Designing a minibinder against an Arthrobacter Hpt domain

The target is an Hpt domain-containing protein from Arthrobacter, possibly just one domain of it. Its site is mostly helical, with hydrophobic side chains bordered by polar and charged ones.

Target sequence: MTRRCPPLMSLGQLHDLEDSLGGETEACKGFVSNFVDMWTGRFQRLSTAIRTEDLDGAMDAALSLCAASHMVGAKRLEQCAEELIGMLRTGCLQQASMALPSMGRCGRETVHRLVEDYVMRA

Starting binder, 85 residues: MEKIKKEFKKLKKKFNVDKESLQAVARYLKKHPDVPGEALIELLIYLVSKKNKFTDEQTEQFHIELRKIFKNLDDFKIILKEILK

Backbone model:
């Protein structure tokens, strides 16, 4: 089954967030920086829940990650989270565990891109 | 719904939730009607916590109490839509 690969990030969604914040770019950069700072902890919480077979905790962590990814325009990471949510809804914890390394790489790439292309951009 | 609005009014006083932060979240919802309610909660928590310089512990408590009121996040969206009329 072929999947369309979304872009790593969407500047359009970030501009929508800026507009909601009254056009204050620095406030939006702060929100994105917070997402970047929280990435490792959020991913670790998800990984731990899956490893300990805590399905409810894993679902909560995955939903939170998906929502946060949506807000910062992290389109590819959002898709990864949506796919993981689907696996968790069917109780496929082994499949979800196998997806974690790829999601981790996507997340690390995403936060690097958000810093370089949005947060650090003058 | 009346009970939720009364509880939310108490929470807004307890955590000093400002009108500008609520309006920003409501504007985002208006532009993105399909946004997950969880994302709206995160945005509100960020804006209020940053403005009031909450510690991590205060931020977590705000999150917990907010989610107690809005177990169904559709209720949060209803309240946000009323803010912009």
């Amino acid at each position: 089954m072929t999947r369309r690969c979304p872009p790593l990030m969407s500047l359009g969604q970030l501009h929508d967030l800026e507009d909601s914040l009254g056009g204050e770019t620095e406030a939006c950069k702060g929100f994105v920086s917070n997402f970047v700072d929280m990435w490792t902890g959020r991913f670790q919480r998800l990984s731990t829940a899956i490893r300990t077979e805590d399905l409810d905790g894993a679902m909560d962590a995955a939903l939170s990650l998906c929502a946060a990814s949506h807000m910062v325009g992290a389109k590819r990471l959002e898709q990864c989270a949506e796919e993981l949510i689907g696996m968790l809804r069917t109780g496929c914890l082994q499949q979800a565990s196998m997806a974690l390394p790829s999601m981790g790489r996507c997340g690390r790439e995403t936060v690097h891109r958000l810093v370089e292309d949005y947060v650090m951009r003058a | 719904m009346e009970k939720i609005k009364k509880e939310f009014k108490k929470l807004k006083k307890k955590f000093n939730v400002d009108k500008e932060s609520l309006q920003a979240v409501a504007r985002y919802l208006k532009k993105h009607p399909d946004v997950p309610g969880e994302a709206l909660i995160e945005l509100l928590i960020y804006l209020v916590s940053k403005k009031n310089k909450f510690t991590d512990e205060q931020t977590e408590q705000f999150h917990i109490e907010l989610r107690k009121i809005f177990k169904n996040l559709d209720d949060f969206k209803i309240i946000l839509k009323e803010i912009l009329k």

The binder meets the site with its second and third helices and the loop between them. Each mutant is made from the incumbent, the best design so far, and compared with it. All structures and binding changes are computed, and none is confirmed by measurement.

What happens when the binder takes K31N in helix 2 and L43E in helix 3? Prediction: it binds far worse, with no reliable pose. Lys31 forms salt bridges with target Asp16 and Asp19, while Leu43 rests on target Leu17, Phe31 and Met71. Burying a carboxylate there is probably costly, though the lost lysine may also matter.

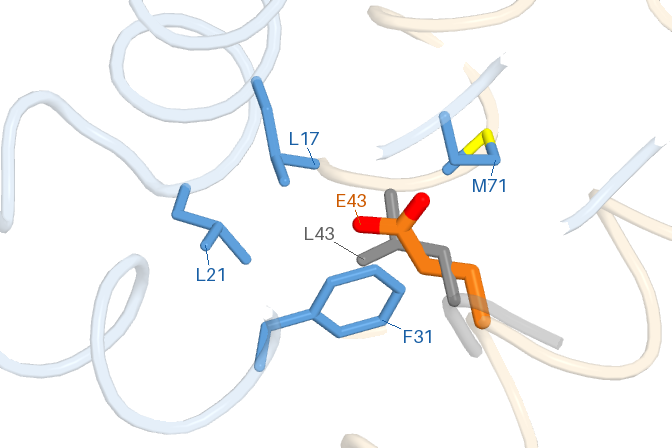
L43E beside target Leu17, Phe31 and Met71, with the old side chain gray, the new one orange and target residues blue. Only one of the repeated predictions is pictured each time, with dashes for its possible hydrogen bonds; the text counts only contacts that most of the models share.

How do R27N in helix 2 and Y46L in helix 3 fare? Prediction: affinity falls, and the pose is uncertain. Binder Arg27 hydrogen-bonds to the backbone of target Ser20, and binder Tyr46 lies against target Gly30, Phe31 and Asn34. The smaller replacements may fall short of those partners.

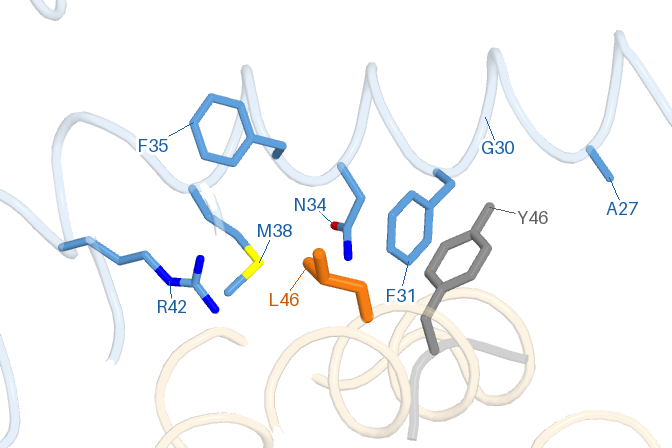
Y46L with target Gly30, Phe31 and Asn34.

And R27K with E42V in helix 3? Prediction: binding is about unchanged. Lys27 still touches target Ser20, without the hydrogen bond. Val42 trades a salt bridge to target Arg42 and a hydrogen bond to target Ser64 for contact with target Phe31, so those polar links seem replaceable.

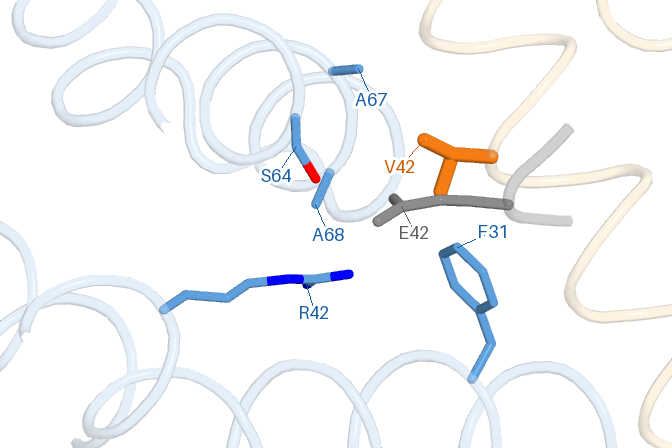
E42V with target Phe31, Arg42 and Ser64.

What about R27E with A39R in helix 3? Prediction: this is a far poorer binder, with no trustworthy pose. Binder Ala39 sits against target Ala67 and Met71, where arginine probably lacks room. Glu27 may also be repelled by target Asp16 and Asp19.

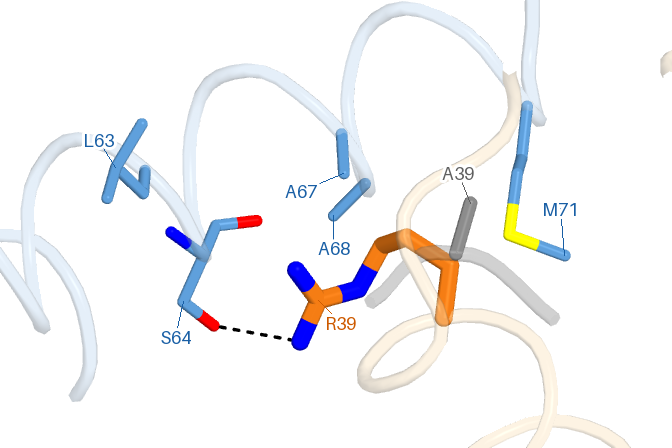
A39R with target Ala67 and Met71.

What follows from A24I in helix 2 with E42K? Prediction: the mutant binds worse and cannot be placed with confidence. Binder Ala24 only grazes target Ser20 and Leu21. Isoleucine may crowd that spot, and Lys42 would bring a like charge toward target Arg42.

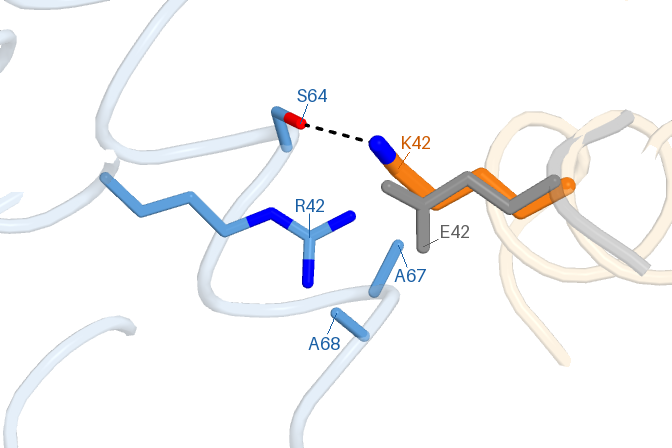
E42K with target Arg42 and Ser64.

How does A24S with Y46F compare? Prediction: affinity stays about level. Ser24 brushes the target as alanine does. Phe46 loses the hydrogen bonds to the backbone of target Gly30 and Phe31 but keeps the packing, suggesting that the ring matters more than the hydroxyl.

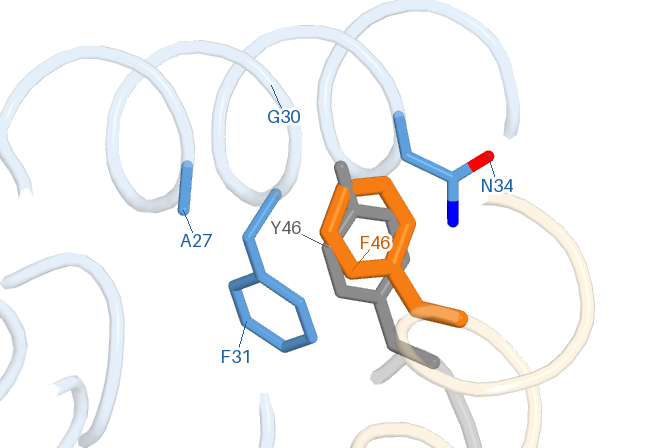
Y46F with target Gly30, Phe31 and Asn34.

What comes of E20S in helix 2 with H32N in the loop? Prediction: binding hardly changes. Binder position 20 has no lasting target contact either way. Asn32 gives up histidine's hydrogen bond to target Asp16 and only skims Gln13, Asp16 and His70, so that bond appears dispensable.

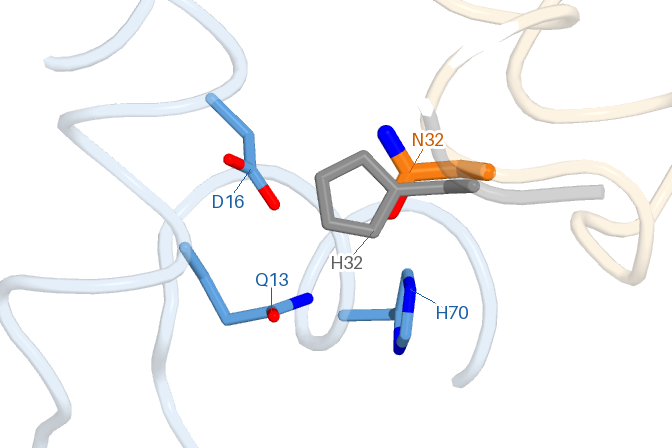
H32N with target Gln13, Asp16 and His70.

What if helix 3 takes both L43Q and Y46R? Prediction: affinity falls sharply, and no dependable pose emerges. Both original side chains pack against target Phe31. Polar replacements probably suit this hydrophobic patch poorly, and Arg46 may also be repelled by target Arg42.

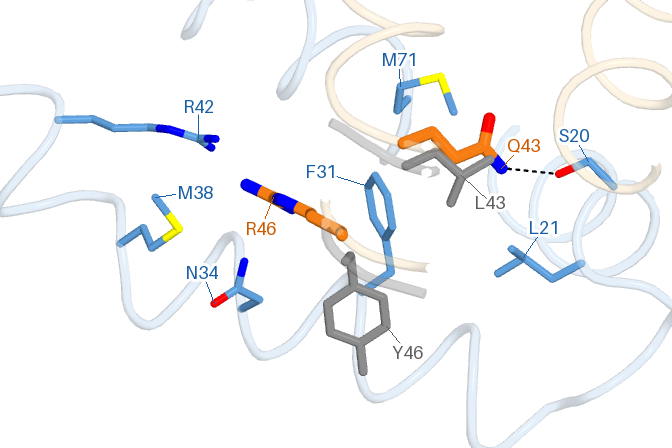
Y46R and L43Q with target Phe31, Asn34, Arg42 and Met71.

What does Y28H in helix 2 do together with H32D? Prediction: the mutant binds far better and becomes the incumbent. His28 keeps tyrosine's packing on target Leu17, Ser20 and Met71, touches Asp16 and adds a hydrogen bond to Ser20. Binder position 32 switches its hydrogen bond from target Asp16 to His70.

Binder Val35 and Pro36 also gain contact with target His70 and Ala67, respectively, while binder Lys31 loses its salt bridge to Asp16 and Tyr46 its packing on Asn34. The loop may be better seated, but neither mutation can be credited alone.

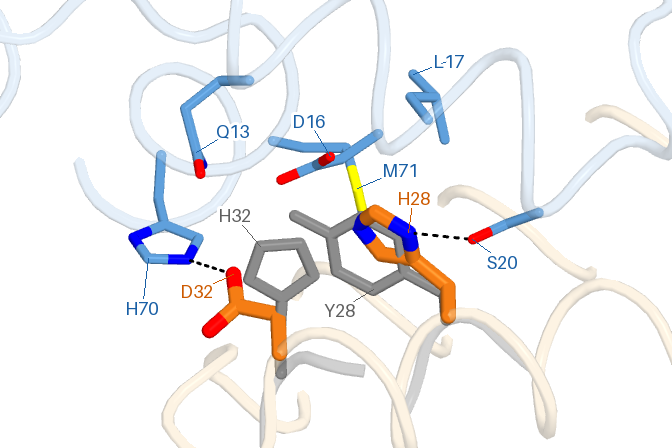
Y28H and H32D with target Asp16, Leu17, Ser20, His70 and Met71.

How does the new incumbent respond to R27G and D32Y? Prediction: it binds far worse. Gly27 loses hold of target Ser20, and glycine may loosen the helix. Tyr32 bonds to target Asp16 instead of His70. Binder His28 also slips off target Asp16 and Leu17, and Pro36 off Ala67.

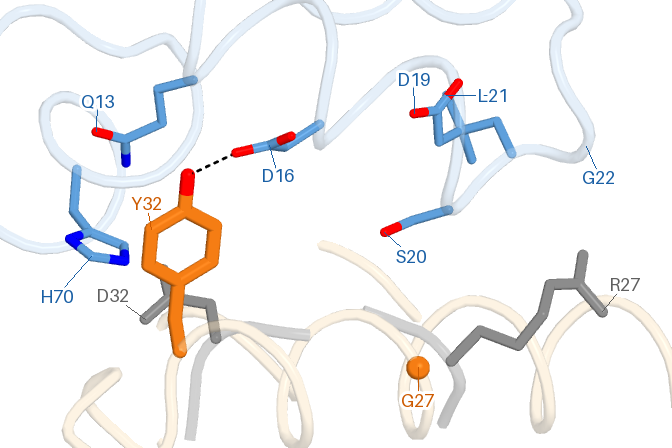
D32Y and R27G with target Asp16, Ser20 and His70.

What about D18S, in the loop before helix 2, with A39G? Prediction: affinity rises greatly, and this mutant takes over as the incumbent. Binder position 18 has no stable target contact before or after, and Gly39 only grazes target Ala67 and Met71, where alanine packs.

Binder Glu38 gains a hydrogen bond to target Ser64, and Tyr46 one to the backbone of target Ala27, though His28 leaves Asp16. Removing a methyl may let helix 3 settle differently, but an indirect effect of D18S remains possible.

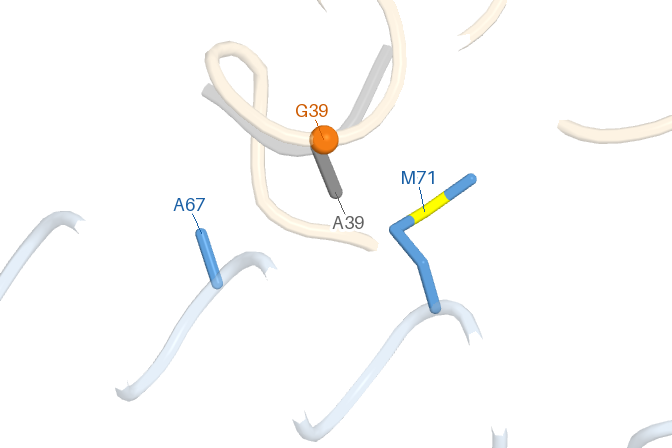
A39G with target Ala67 and Met71.

What do E38Y and E42Q do in helix 3? Prediction: binding stays much the same. Tyr38 exchanges a hydrogen bond to target Ser64 for packing on Leu63, Ser64 and Ala67. Gln42 replaces the salt bridge with hydrogen bonds to target Ser64 and the Ala68 backbone. Gains and losses seem to cancel.

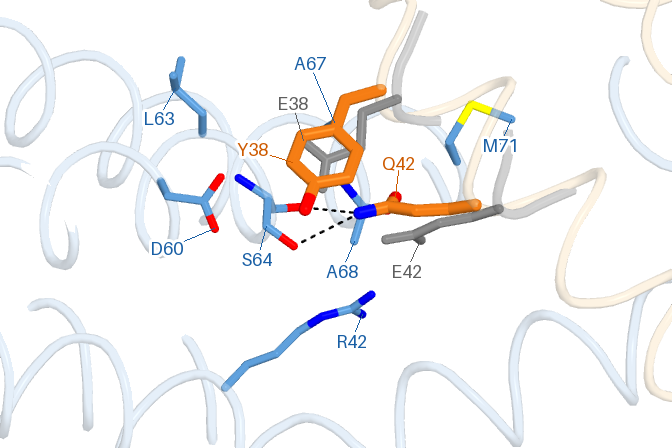
E42Q and E38Y with target Arg42, Leu63, Ser64, Ala67 and Ala68.

How do V35L and P36Y in the loop fare? Prediction: the mutant is a much poorer binder. Leu35 extends beyond target His70 to Ala67 and Met71, and Tyr36 leaves His70 while reaching Leu63, Cys66 and Ile85. But binder Leu43 loses target Met71, and binder Glu38 loses its bond to Ser64 and nears the like-charged target Asp60. The added bulk probably displaces helix 3.

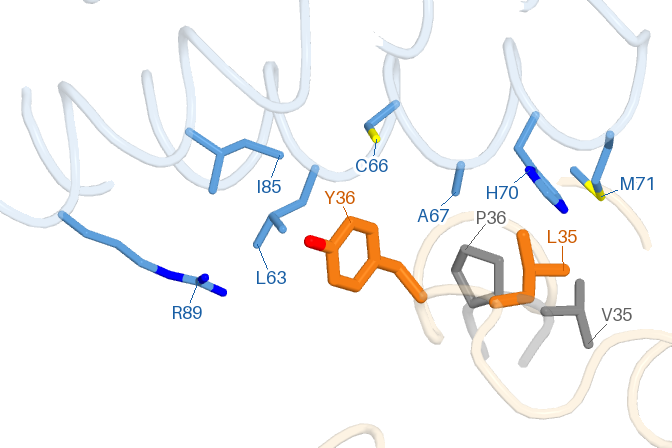
P36Y and V35L with target Leu63, Cys66, Ala67, His70 and Met71.

What if helix 2 takes A24T and H28T? Prediction: affinity drops steeply. Thr24 packs on target Leu21 as alanine does in the incumbent. Thr28 loses the hydrogen bond to target Ser20 and scarcely reaches Leu17, Ser20 and Met71, making the missing ring the likelier cause.

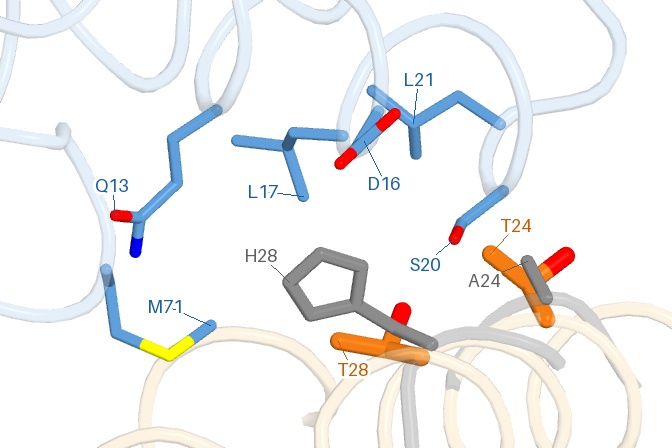
H28T and A24T with target Leu17, Ser20, Leu21 and Met71.

And D32S with E42V? Prediction: this mutant binds worse. Ser32 loses the hydrogen bonds that aspartate makes to target Gln13 and His70 in the incumbent. Val42 again swaps its salt bridge for target Phe31, and binder Glu38 leaves target Ser64. Since valine is tolerated in an earlier mutant, suspicion falls on D32S.

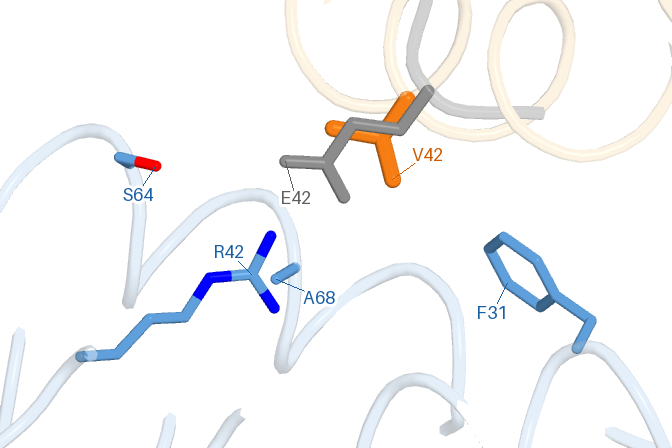
E42V with target Phe31, Arg42 and Ser64.

What results from A24Y with P36Y? Prediction: binding is far worse, and the pose is unresolved. Binder Ala24 rests on target Leu21, and binder Pro36 on target Ala67 and His70. Either tyrosine may be too large for its place.

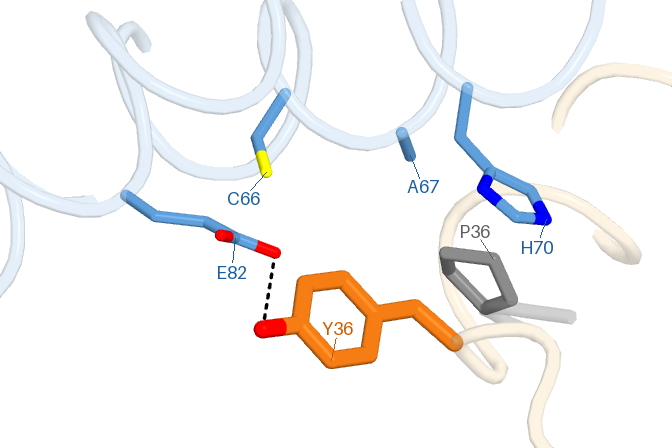
P36Y with target Cys66, Ala67 and His70.

How do E42L and L47M in helix 3 compare? Prediction: affinity is essentially unchanged. Leu42 gives up the salt bridge and packs on target Ala68, while Met47 keeps leucine's contact with target Leu21. Binder Glu38 loses target Ser64 at no evident net cost.

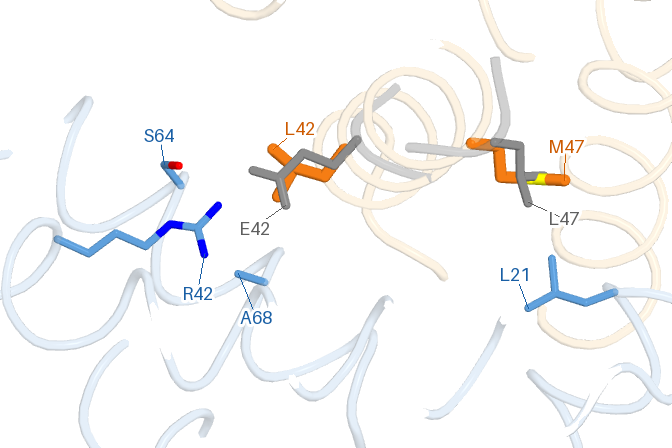
E42L and L47M with target Leu21, Arg42 and Ala68.

The best design carries D18S, Y28H, H32D and A39G. It is predicted to bind far better than the start, with a confidently modelled interface.

Final sequence: MEKIKKEFKKLKKKFNVSKESLQAVARHLKKDPDVPGEGLIELLIYLVSKKNKFTDEQTEQFHIELRKIFKNLDDFKIILKEILK

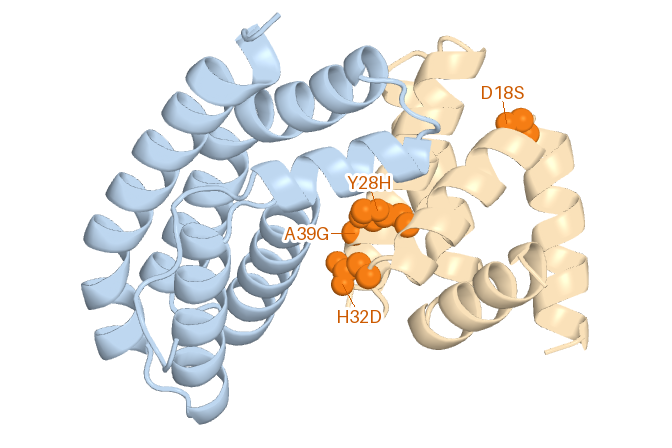
The whole final complex, with the target pale blue, the binder pale orange and side chains that differ from the start as orange spheres.

What does this target want? Since the mutations come in pairs, each preference is an inference. The predictions favor hydrophobic binder side chains on target Leu17, Leu21, Phe31 and Met71: leucine at 43, an aromatic ring at 46, and leucine or methionine at 47. They favor His28 packing and bonding at target Ser20, a long basic side chain at 27, and Asp32 bonding to target Gln13 and His70.

They also favor compact binder residues: alanine or serine at 24, valine and proline at 35 and 36, and glycine at 39, alongside Ser18. Position 38 accepts glutamate or tyrosine, and 42 accepts glutamate, glutamine, valine or leucine. The changes to avoid are polar residues at 43, loss of the rings at 28 and 46, bulk at 24, 36 or 39, and probably charge reversal at 27 or 42.